# A nanobody against the dehydratase FabZ

The target is 3-hydroxyacyl-[acyl-carrier-protein] dehydratase FabZ from Actinomycetota.

Target sequence: MTTHDPREFIPHRPPFLLVDTITELQPGVSGRGSYAVPHDLAILAGHFPDNPILPGVYQVEAIAQMGAAVVLSDERYAGSLPLFGGIDRARFRRVVRPGDVLELSIEMTSLSARAGKGQGRATVGGDLCADISLFFIIAPAGS

Starting nanobody, numbered sequentially along the chain: EVQLVESGGGLVQAGGSLRLSCVASGITISGRFMAWYRQPPGNERDWVATINGAVTRYADSVKGRFTVSRDNAKNTLYLQMNSLEPEDTATYYCWDLRNRIWGQGTLVTVSS

In silico complex, binder last:
């Protein structure tokens, strides 16, 4: 099994790159990856002092970055920029802390020239942490 | 049958340049998502550069020194490597995402 660096597919970079590896990728269809929550992630100093917890919205962003990899690996969307159009539903089931490894998955439920919808999940040790439905706007390069 | 054949590797002094080629057969490379990877001795294979349509992306360690490009008429992917460093020593592989096919690799050795 070949793992991939997310940077080969998406333009995101530190400090706002929330995928460490991509373990499965079917362009335009689905993807799986992982993110090990760093102990020294800067925002955890404020969320919360002496009680670091990964904000739920960071799980949403990690899943969205997986969705971007799925879209941008599809040759039809080379040079496009998938932007959040909305979050249709987000449910958070477990607290995520530094040192946890998020296993990320997303499946595109629709994808057209200008928009896409995806269903994504984050788990730690097989336990569901986030269950997310996303809507993307797909913008041409330079918009 | 899809095949990718890399060439252009060799021994080069630090600061030097090489251009790697990857000749494809069984596919047309125009517009395709393709990449270069490298495997340093004793290490895992690392991503180097991606080309998808006209979009290119680079690993931080090579940005500004390496350039990926393609010649559609020759069905060939290139990696221009400038300002080579000993850390660039590796076997370099061409990768076709659609078919999940690797080339056989070409060895680059950078001496100090």
């Amino acid at each position: 099994m070949t793992t991939h660096d997310p940077r080969e597919f998406i333009p995101h970079r530190p400090p706002f790159l929330l995928v460490d590896t991509i373990t499965e990728l079917q362009p335009g269809v689905s993807g799986r990856g992982s993110y090990a929550v760093p102990h020294d992630l800067a925002i955890l100093a404020g969320h919360f002092p002496d009680n670091p917890i990964l904000p739920g919205v960071y799980q949403v962003e990690a899943i969205a970055q997986m969705g971007a990899a799925v879209v941008l690996s599809d040759e039809r969307y080379a040079g496009s920029l998938p932007l959040f159009g909305g979050i249709d539903r987000a449910r958070f089931r477990r607290v995520v802390r530094p040192g946890d490894v998020l296993e990320l998955s997303i499946e595109m439920t629709s994808l057209s020239a200008r928009a896409g919808k995806g269903q994504g999940r984050a788990t730690v040790g097989g336990d569901l942490c986030a269950d997310i439905s996303l809507f993307f706007i797909i913008a041409p390069a330079g918009s | 049958e899809v095949q990718l054949v890399e060439s252009g590797g060799g021994l080069v002094q630090a600061g030097g340049s090489l251009r790697l080629s990857c000749v494809a057969s069984g596919i047309t490379i125009s517009g395709r998502f393709m990449a270069w990877y490298r495997q340093p001795p004793g290490n895992e294979r690392d991503w180097v550069a991606t080309i998808n349509g006209a979009v290119t992306r680079y690993a931080d360690s090579v940005k500004g020194r390496f350039t990926v490009s393609r010649d559609n008429a020759k069905n060939t992917l290139y990696l221009q490597m400038n300002s080579l460093e000993p850390e660039d020593t590796a076997t370099y592989y061409c990768w076709d995402l659609r078919n999940r096919i690797w080339g056989q690799g070409t060895l680059v050795t950078v001496s100090s």

All structures and effects here come from comparing computed models of the complex, not from measurement.

## CDR2 and CDR1 beside the target's Leu72–Ala78 stretch

The first design carries Asn52Asp in CDR2, where the nanobody's asparagine hydrogen-bonds to the backbone of target Leu72 and rests against Ala78. It is predicted to bind much more weakly than the parent, here the starting design. No reliable pose emerges, probably because aspartate cannot donate a hydrogen bond as the amide can.

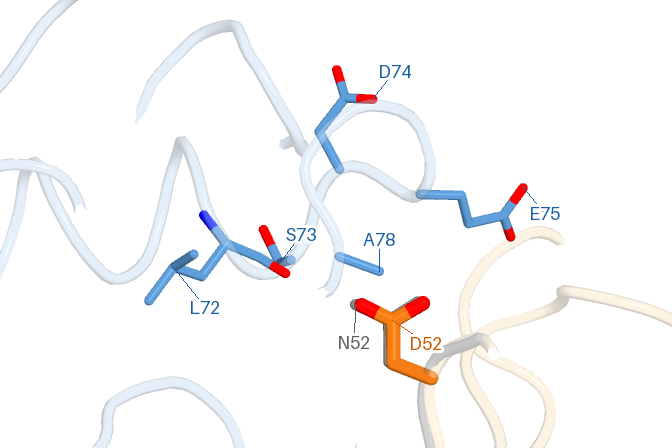
Asn52Asp overlaid on the parent's pose, with the old side chain gray, the new one orange, and target residues including Leu72 and Ala78 blue. Dashes in these pictures mark polar contacts in a single prediction; some don't hold up in repeat predictions, and the text doesn't count them.

Gly53Phe alters the neighboring CDR2 residue, which only grazes target Ala78. This design ranks far worse, and its placement becomes uncertain. The ring may not fit, or the loop may need glycine's backbone freedom.

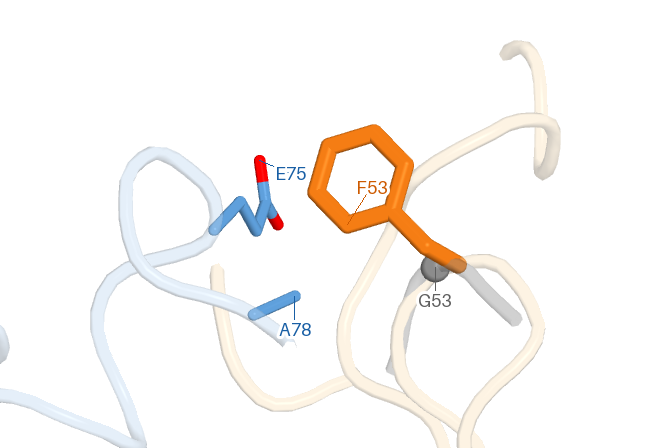
Gly53Phe overlaid on the parent's pose, with target Glu75 and Ala78.

In CDR1, Gly31Arg replaces a glycine in marginal contact with target Glu75. The ranking is essentially unchanged, so the parent is kept. Arginine also just brushes Glu75, suggesting that a nearby positive charge adds little unless it actually pairs with the acid.

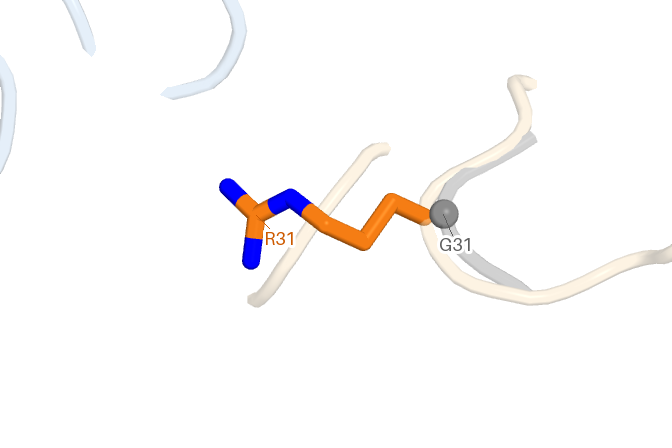
Gly31Arg, with no target residue close enough to be drawn.

## The arginines of CDR2 and CDR3

Arg57 in CDR2 lies against target Glu8, Phe9 and Ile10, and the next design carries Arg57Leu. It underperforms badly in silico, with no dependable binding mode. A hydrophobic side chain alone seems unable to replace arginine's reach and flat, charged tip.

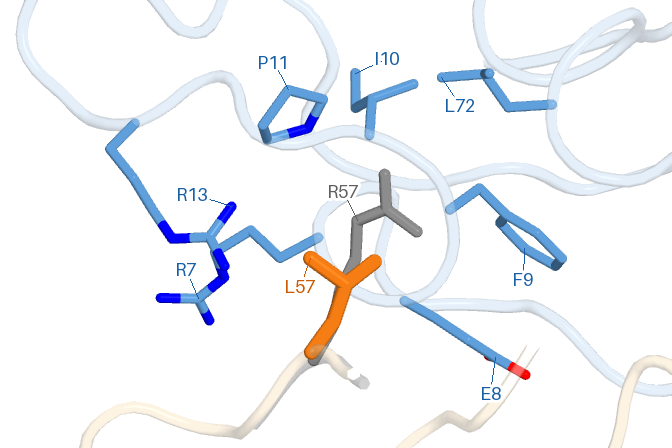
Arg57Leu, with target residues including Glu8, Phe9 and Ile10.

Arg98Asn changes a CDR3 residue that forms a salt bridge with target Glu75. The mutation is predicted to diminish binding sharply. The model cannot place this nanobody with confidence, plausibly because a short, neutral amide cannot sustain the charge pair.

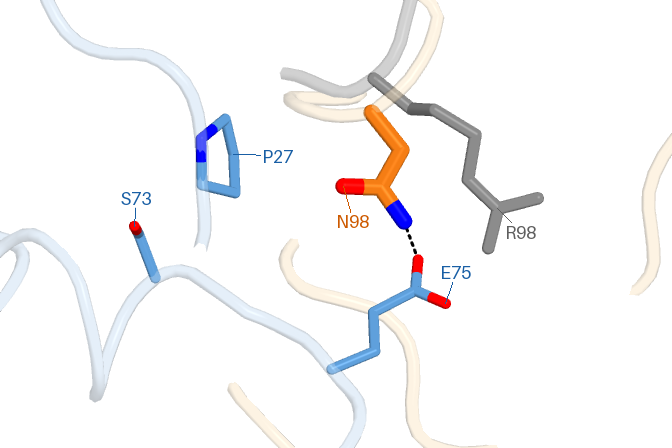
Arg98Asn, with target Pro27, Ser73 and Glu75.

Arg98Tyr puts an aromatic ring in place of the same partner of target Glu75. The result is a far poorer predicted binder, without a settled pose. A small and a large neutral residue fare alike, which points to the lost charge.

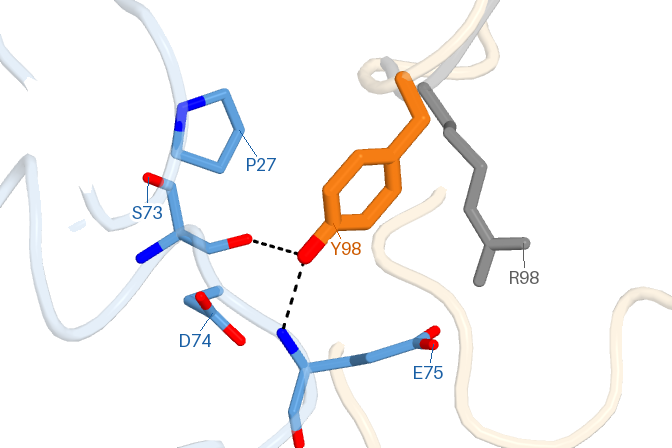
Arg98Tyr, with target Pro27, Ser73, Asp74 and Glu75.

With Arg57Ser, a small polar residue replaces the arginine lying along target Glu8 to Ile10. This design ranks much worse and has no trustworthy pose. Serine is presumably too short to cover that surface.

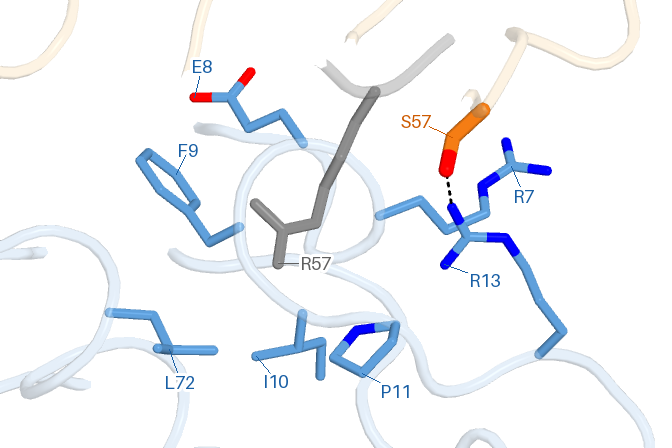
Arg57Ser, with target residues including Glu8, Phe9 and Ile10.

Arg100Asp reverses the charge of a CDR3 residue that hydrogen-bonds to the backbone of target Leu25. Predicted binding is weaker, though the drop is less severe than at positions 57 and 98. The docking is uncertain, and the likely cause is that aspartate offers no donor to a backbone carbonyl.

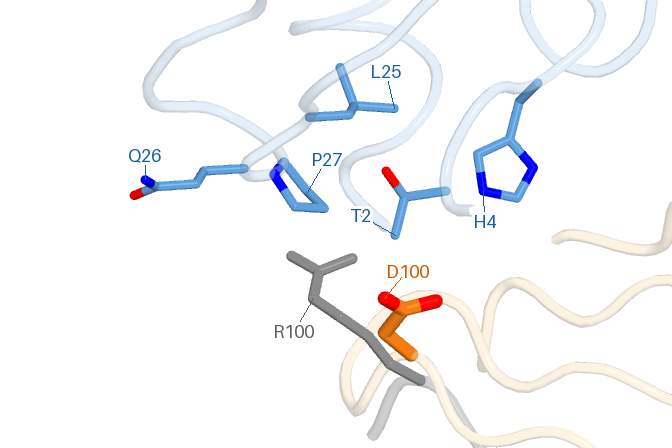
Arg100Asp, with target residues including Leu25, Gln26 and Pro27.

## Nonpolar and aromatic side chains across the loops

Leu97 in CDR3 sits against target Pro27. The Leu97Phe design is predicted to bind far more weakly, and no clear arrangement of the complex is found. Both residues are hydrophobic, so the ring's size or shape is the probable difficulty.

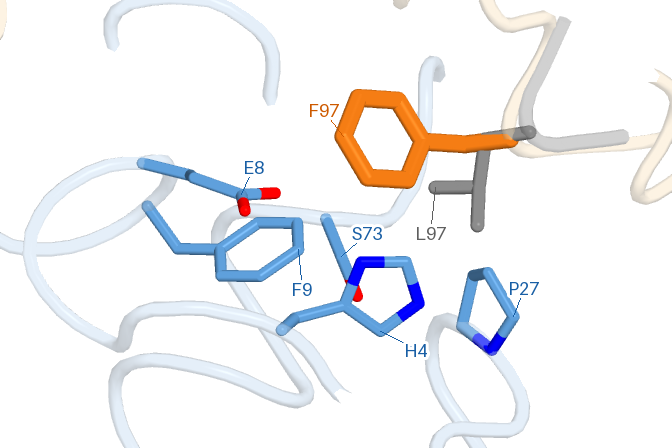
Leu97Phe, with target residues including Phe9, Pro27 and Ser73.

Phe33Thr removes a CDR1 ring that contacts target Phe9 and Ser73, at a position whose backbone hydrogen-bonds to target Glu75. The design ranks far below the parent and lacks a reliable pose. Threonine could in principle keep the backbone bond, so the lost aromatic packing is the likelier explanation.

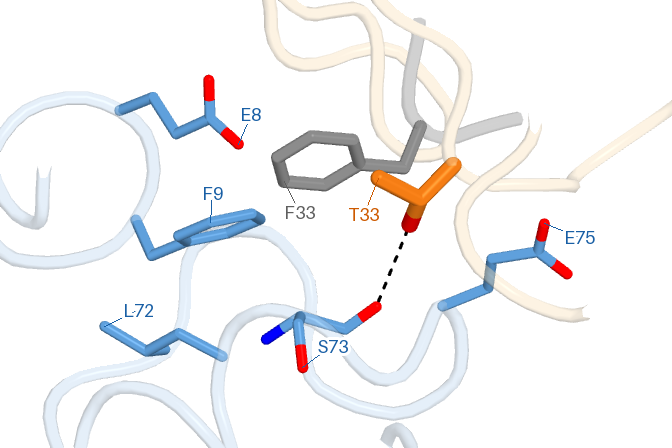
Phe33Thr, with target residues including Phe9, Ser73 and Glu75.

Val55Tyr enlarges a CDR2 residue that makes slight contact with target Ala78 and Gly79. It is a poorer predicted binder, and its position on the target is doubtful. Crowding is possible, but such light contacts do not establish a cause.

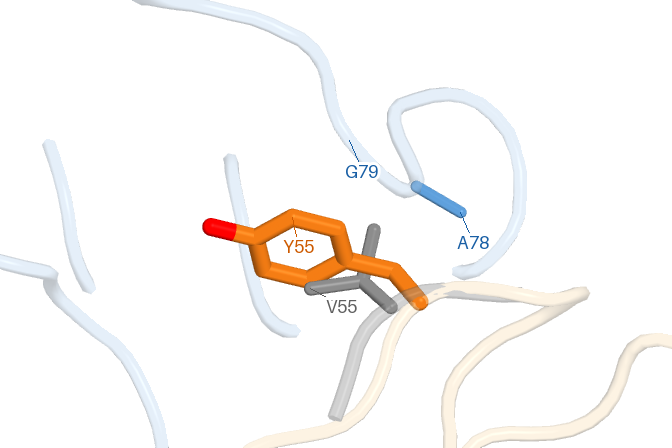
Val55Tyr, with target Ala78 and Gly79.

## The surface around target Glu8

Arg57Lys keeps the positive charge on the side chain that meets target Glu8, Phe9 and Ile10. It underperforms by a wide margin in silico, with the pose left unresolved. Together with leucine and serine, lysine suggests that this site needs the broad guanidinium group and that charge alone is insufficient.

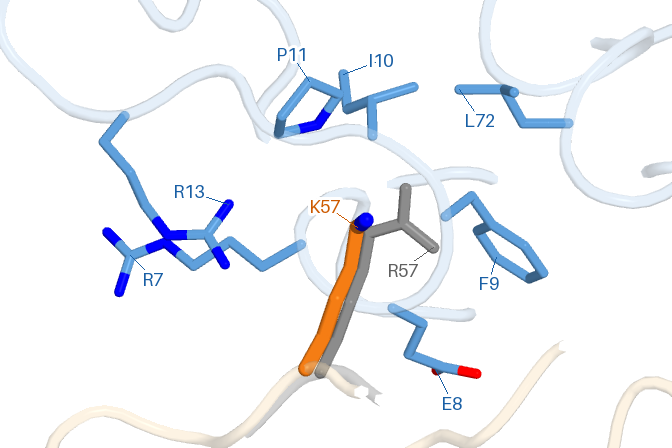
Arg57Lys, with target residues including Glu8, Phe9 and Ile10.

Ala35Val adds two methyl groups to a CDR1 residue that lightly touches target Glu8. The mutation is predicted to boost binding greatly, and this design becomes the parent. Valine makes no consistent contact with the target, so direct contacts do not explain the gain. It may improve packing within the nanobody and steady the neighboring side chains.

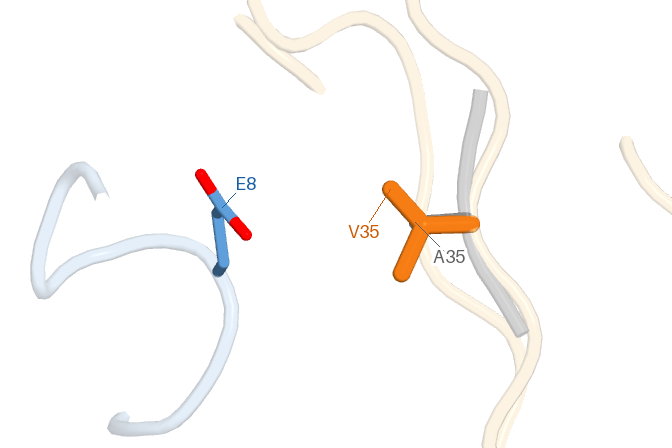
Ala35Val, with target Glu8.

Arg57Lys is now made in the Val35 parent, where the arginine lies against target Phe9, Ile10 and Pro11. The design ranks far worse and again cannot be placed reliably. The apparent need for guanidinium survives the small shift in contacts.

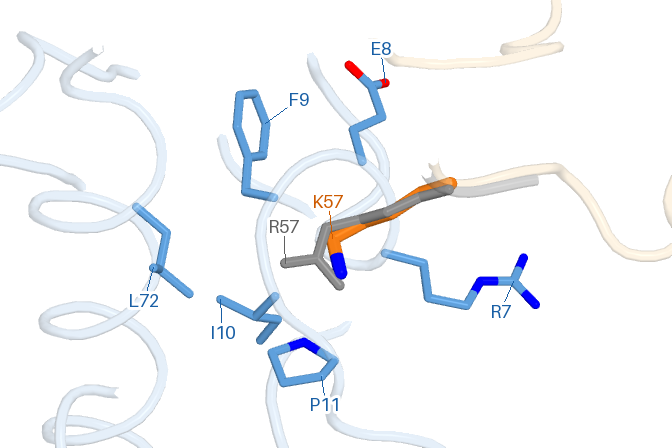
Arg57Lys, with target residues including Phe9, Ile10 and Pro11.

## Around target Leu72 and Glu75

Asn52Glu replaces the amide that still bonds to the backbone of target Leu72 and contacts Ala78. Much weaker binding is predicted, with no convincing pose. Like aspartate, glutamate lacks a side-chain donor, and either acid may also be repelled by target Asp74 and Glu75.

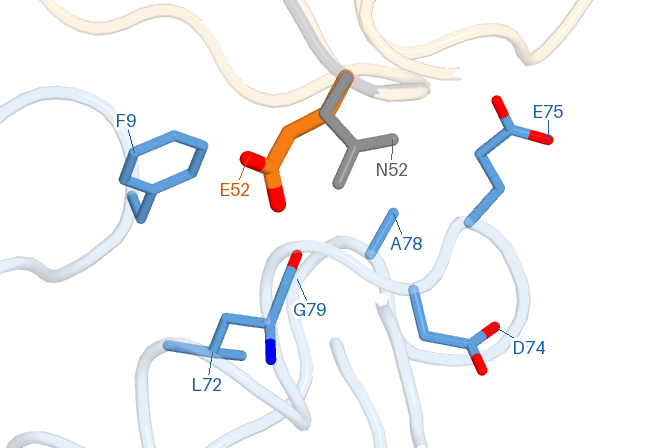
Asn52Glu overlaid on the parent's pose, with target residues including Leu72, Asp74, Glu75 and Ala78.

Arg98Tyr is also made in the Val35 parent, which retains the salt bridge to target Glu75. It is a much poorer predicted binder, and its binding mode is undefined. The charge pair appears to matter in both backgrounds.

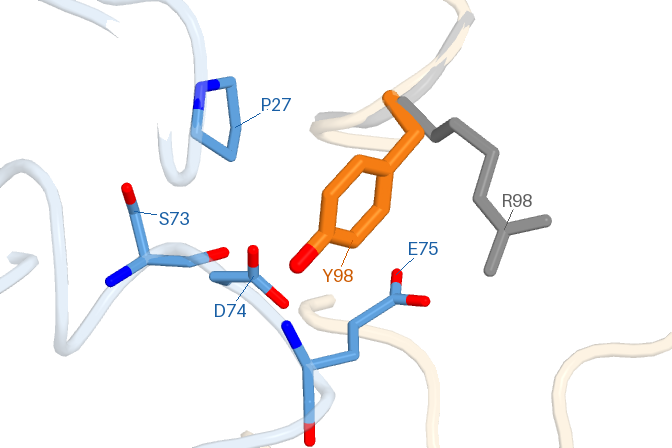
Arg98Tyr overlaid on the parent's pose, with target Pro27, Ser73, Asp74 and Glu75.

Arg32His changes a CDR1 residue that leans on target Glu75 without forming a salt bridge. This design outperforms the parent in silico and replaces it. Histidine only skims Glu75, so no added contact accounts for the improvement. A shorter, largely neutral side chain might leave Glu75 freer to engage the nanobody's Arg98 and Phe33 backbone.

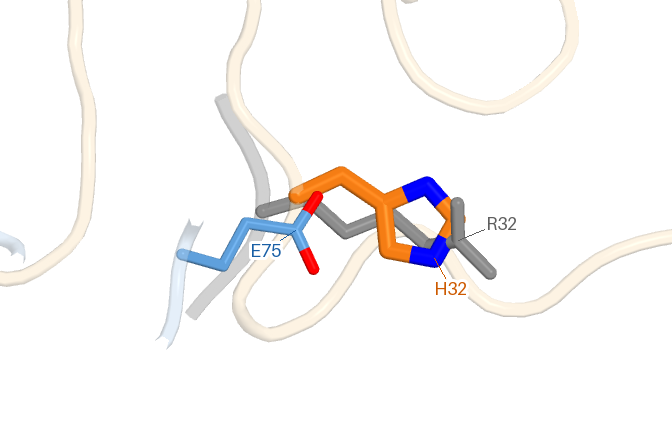
Arg32His, with target Glu75.

## What this target asks of a binder

The best design overall is Arg32His/Ala35Val, which ranks far better than the start and has a confidently modelled interface.

Final sequence: EVQLVESGGGLVQAGGSLRLSCVASGITISGHFMVWYRQPPGNERDWVATINGAVTRYADSVKGRFTVSRDNAKNTLYLQMNSLEPEDTATYYCWDLRNRIWGQGTLVTVSS

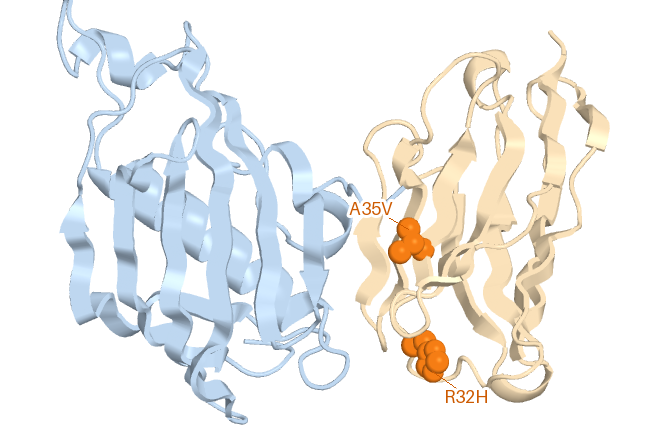
The whole final complex, with the target pale blue, the nanobody pale orange, and the His32 and Val35 side chains as orange spheres.

The predictions favor keeping the side chains that carry the interface. On the nanobody, these are an arginine at 57 against target Phe9 to Pro11, a positive charge at 98 for target Glu75, and an aromatic ring at 33 against target Phe9 and Ser73. They also favor hydrogen-bond donors at 52 and 100 for the target backbone at Leu72 and Leu25, respectively, and a leucine at 97 against target Pro27.

In the final model, the nanobody's Tyr37, Trp47, Thr50 and Trp95 also engage the target between His4 and Glu8. None was mutated, so their importance is untested.

The predictions argue against acids at nanobody positions 52 and 100, aromatic rings at 53, 55, 97 and 98, small polar residues at 33, 57 and 98, and leucine or even lysine at 57. They favor valine at 35 and histidine at 32, both of which make little direct contact with the target and probably help by supporting the contacts around them.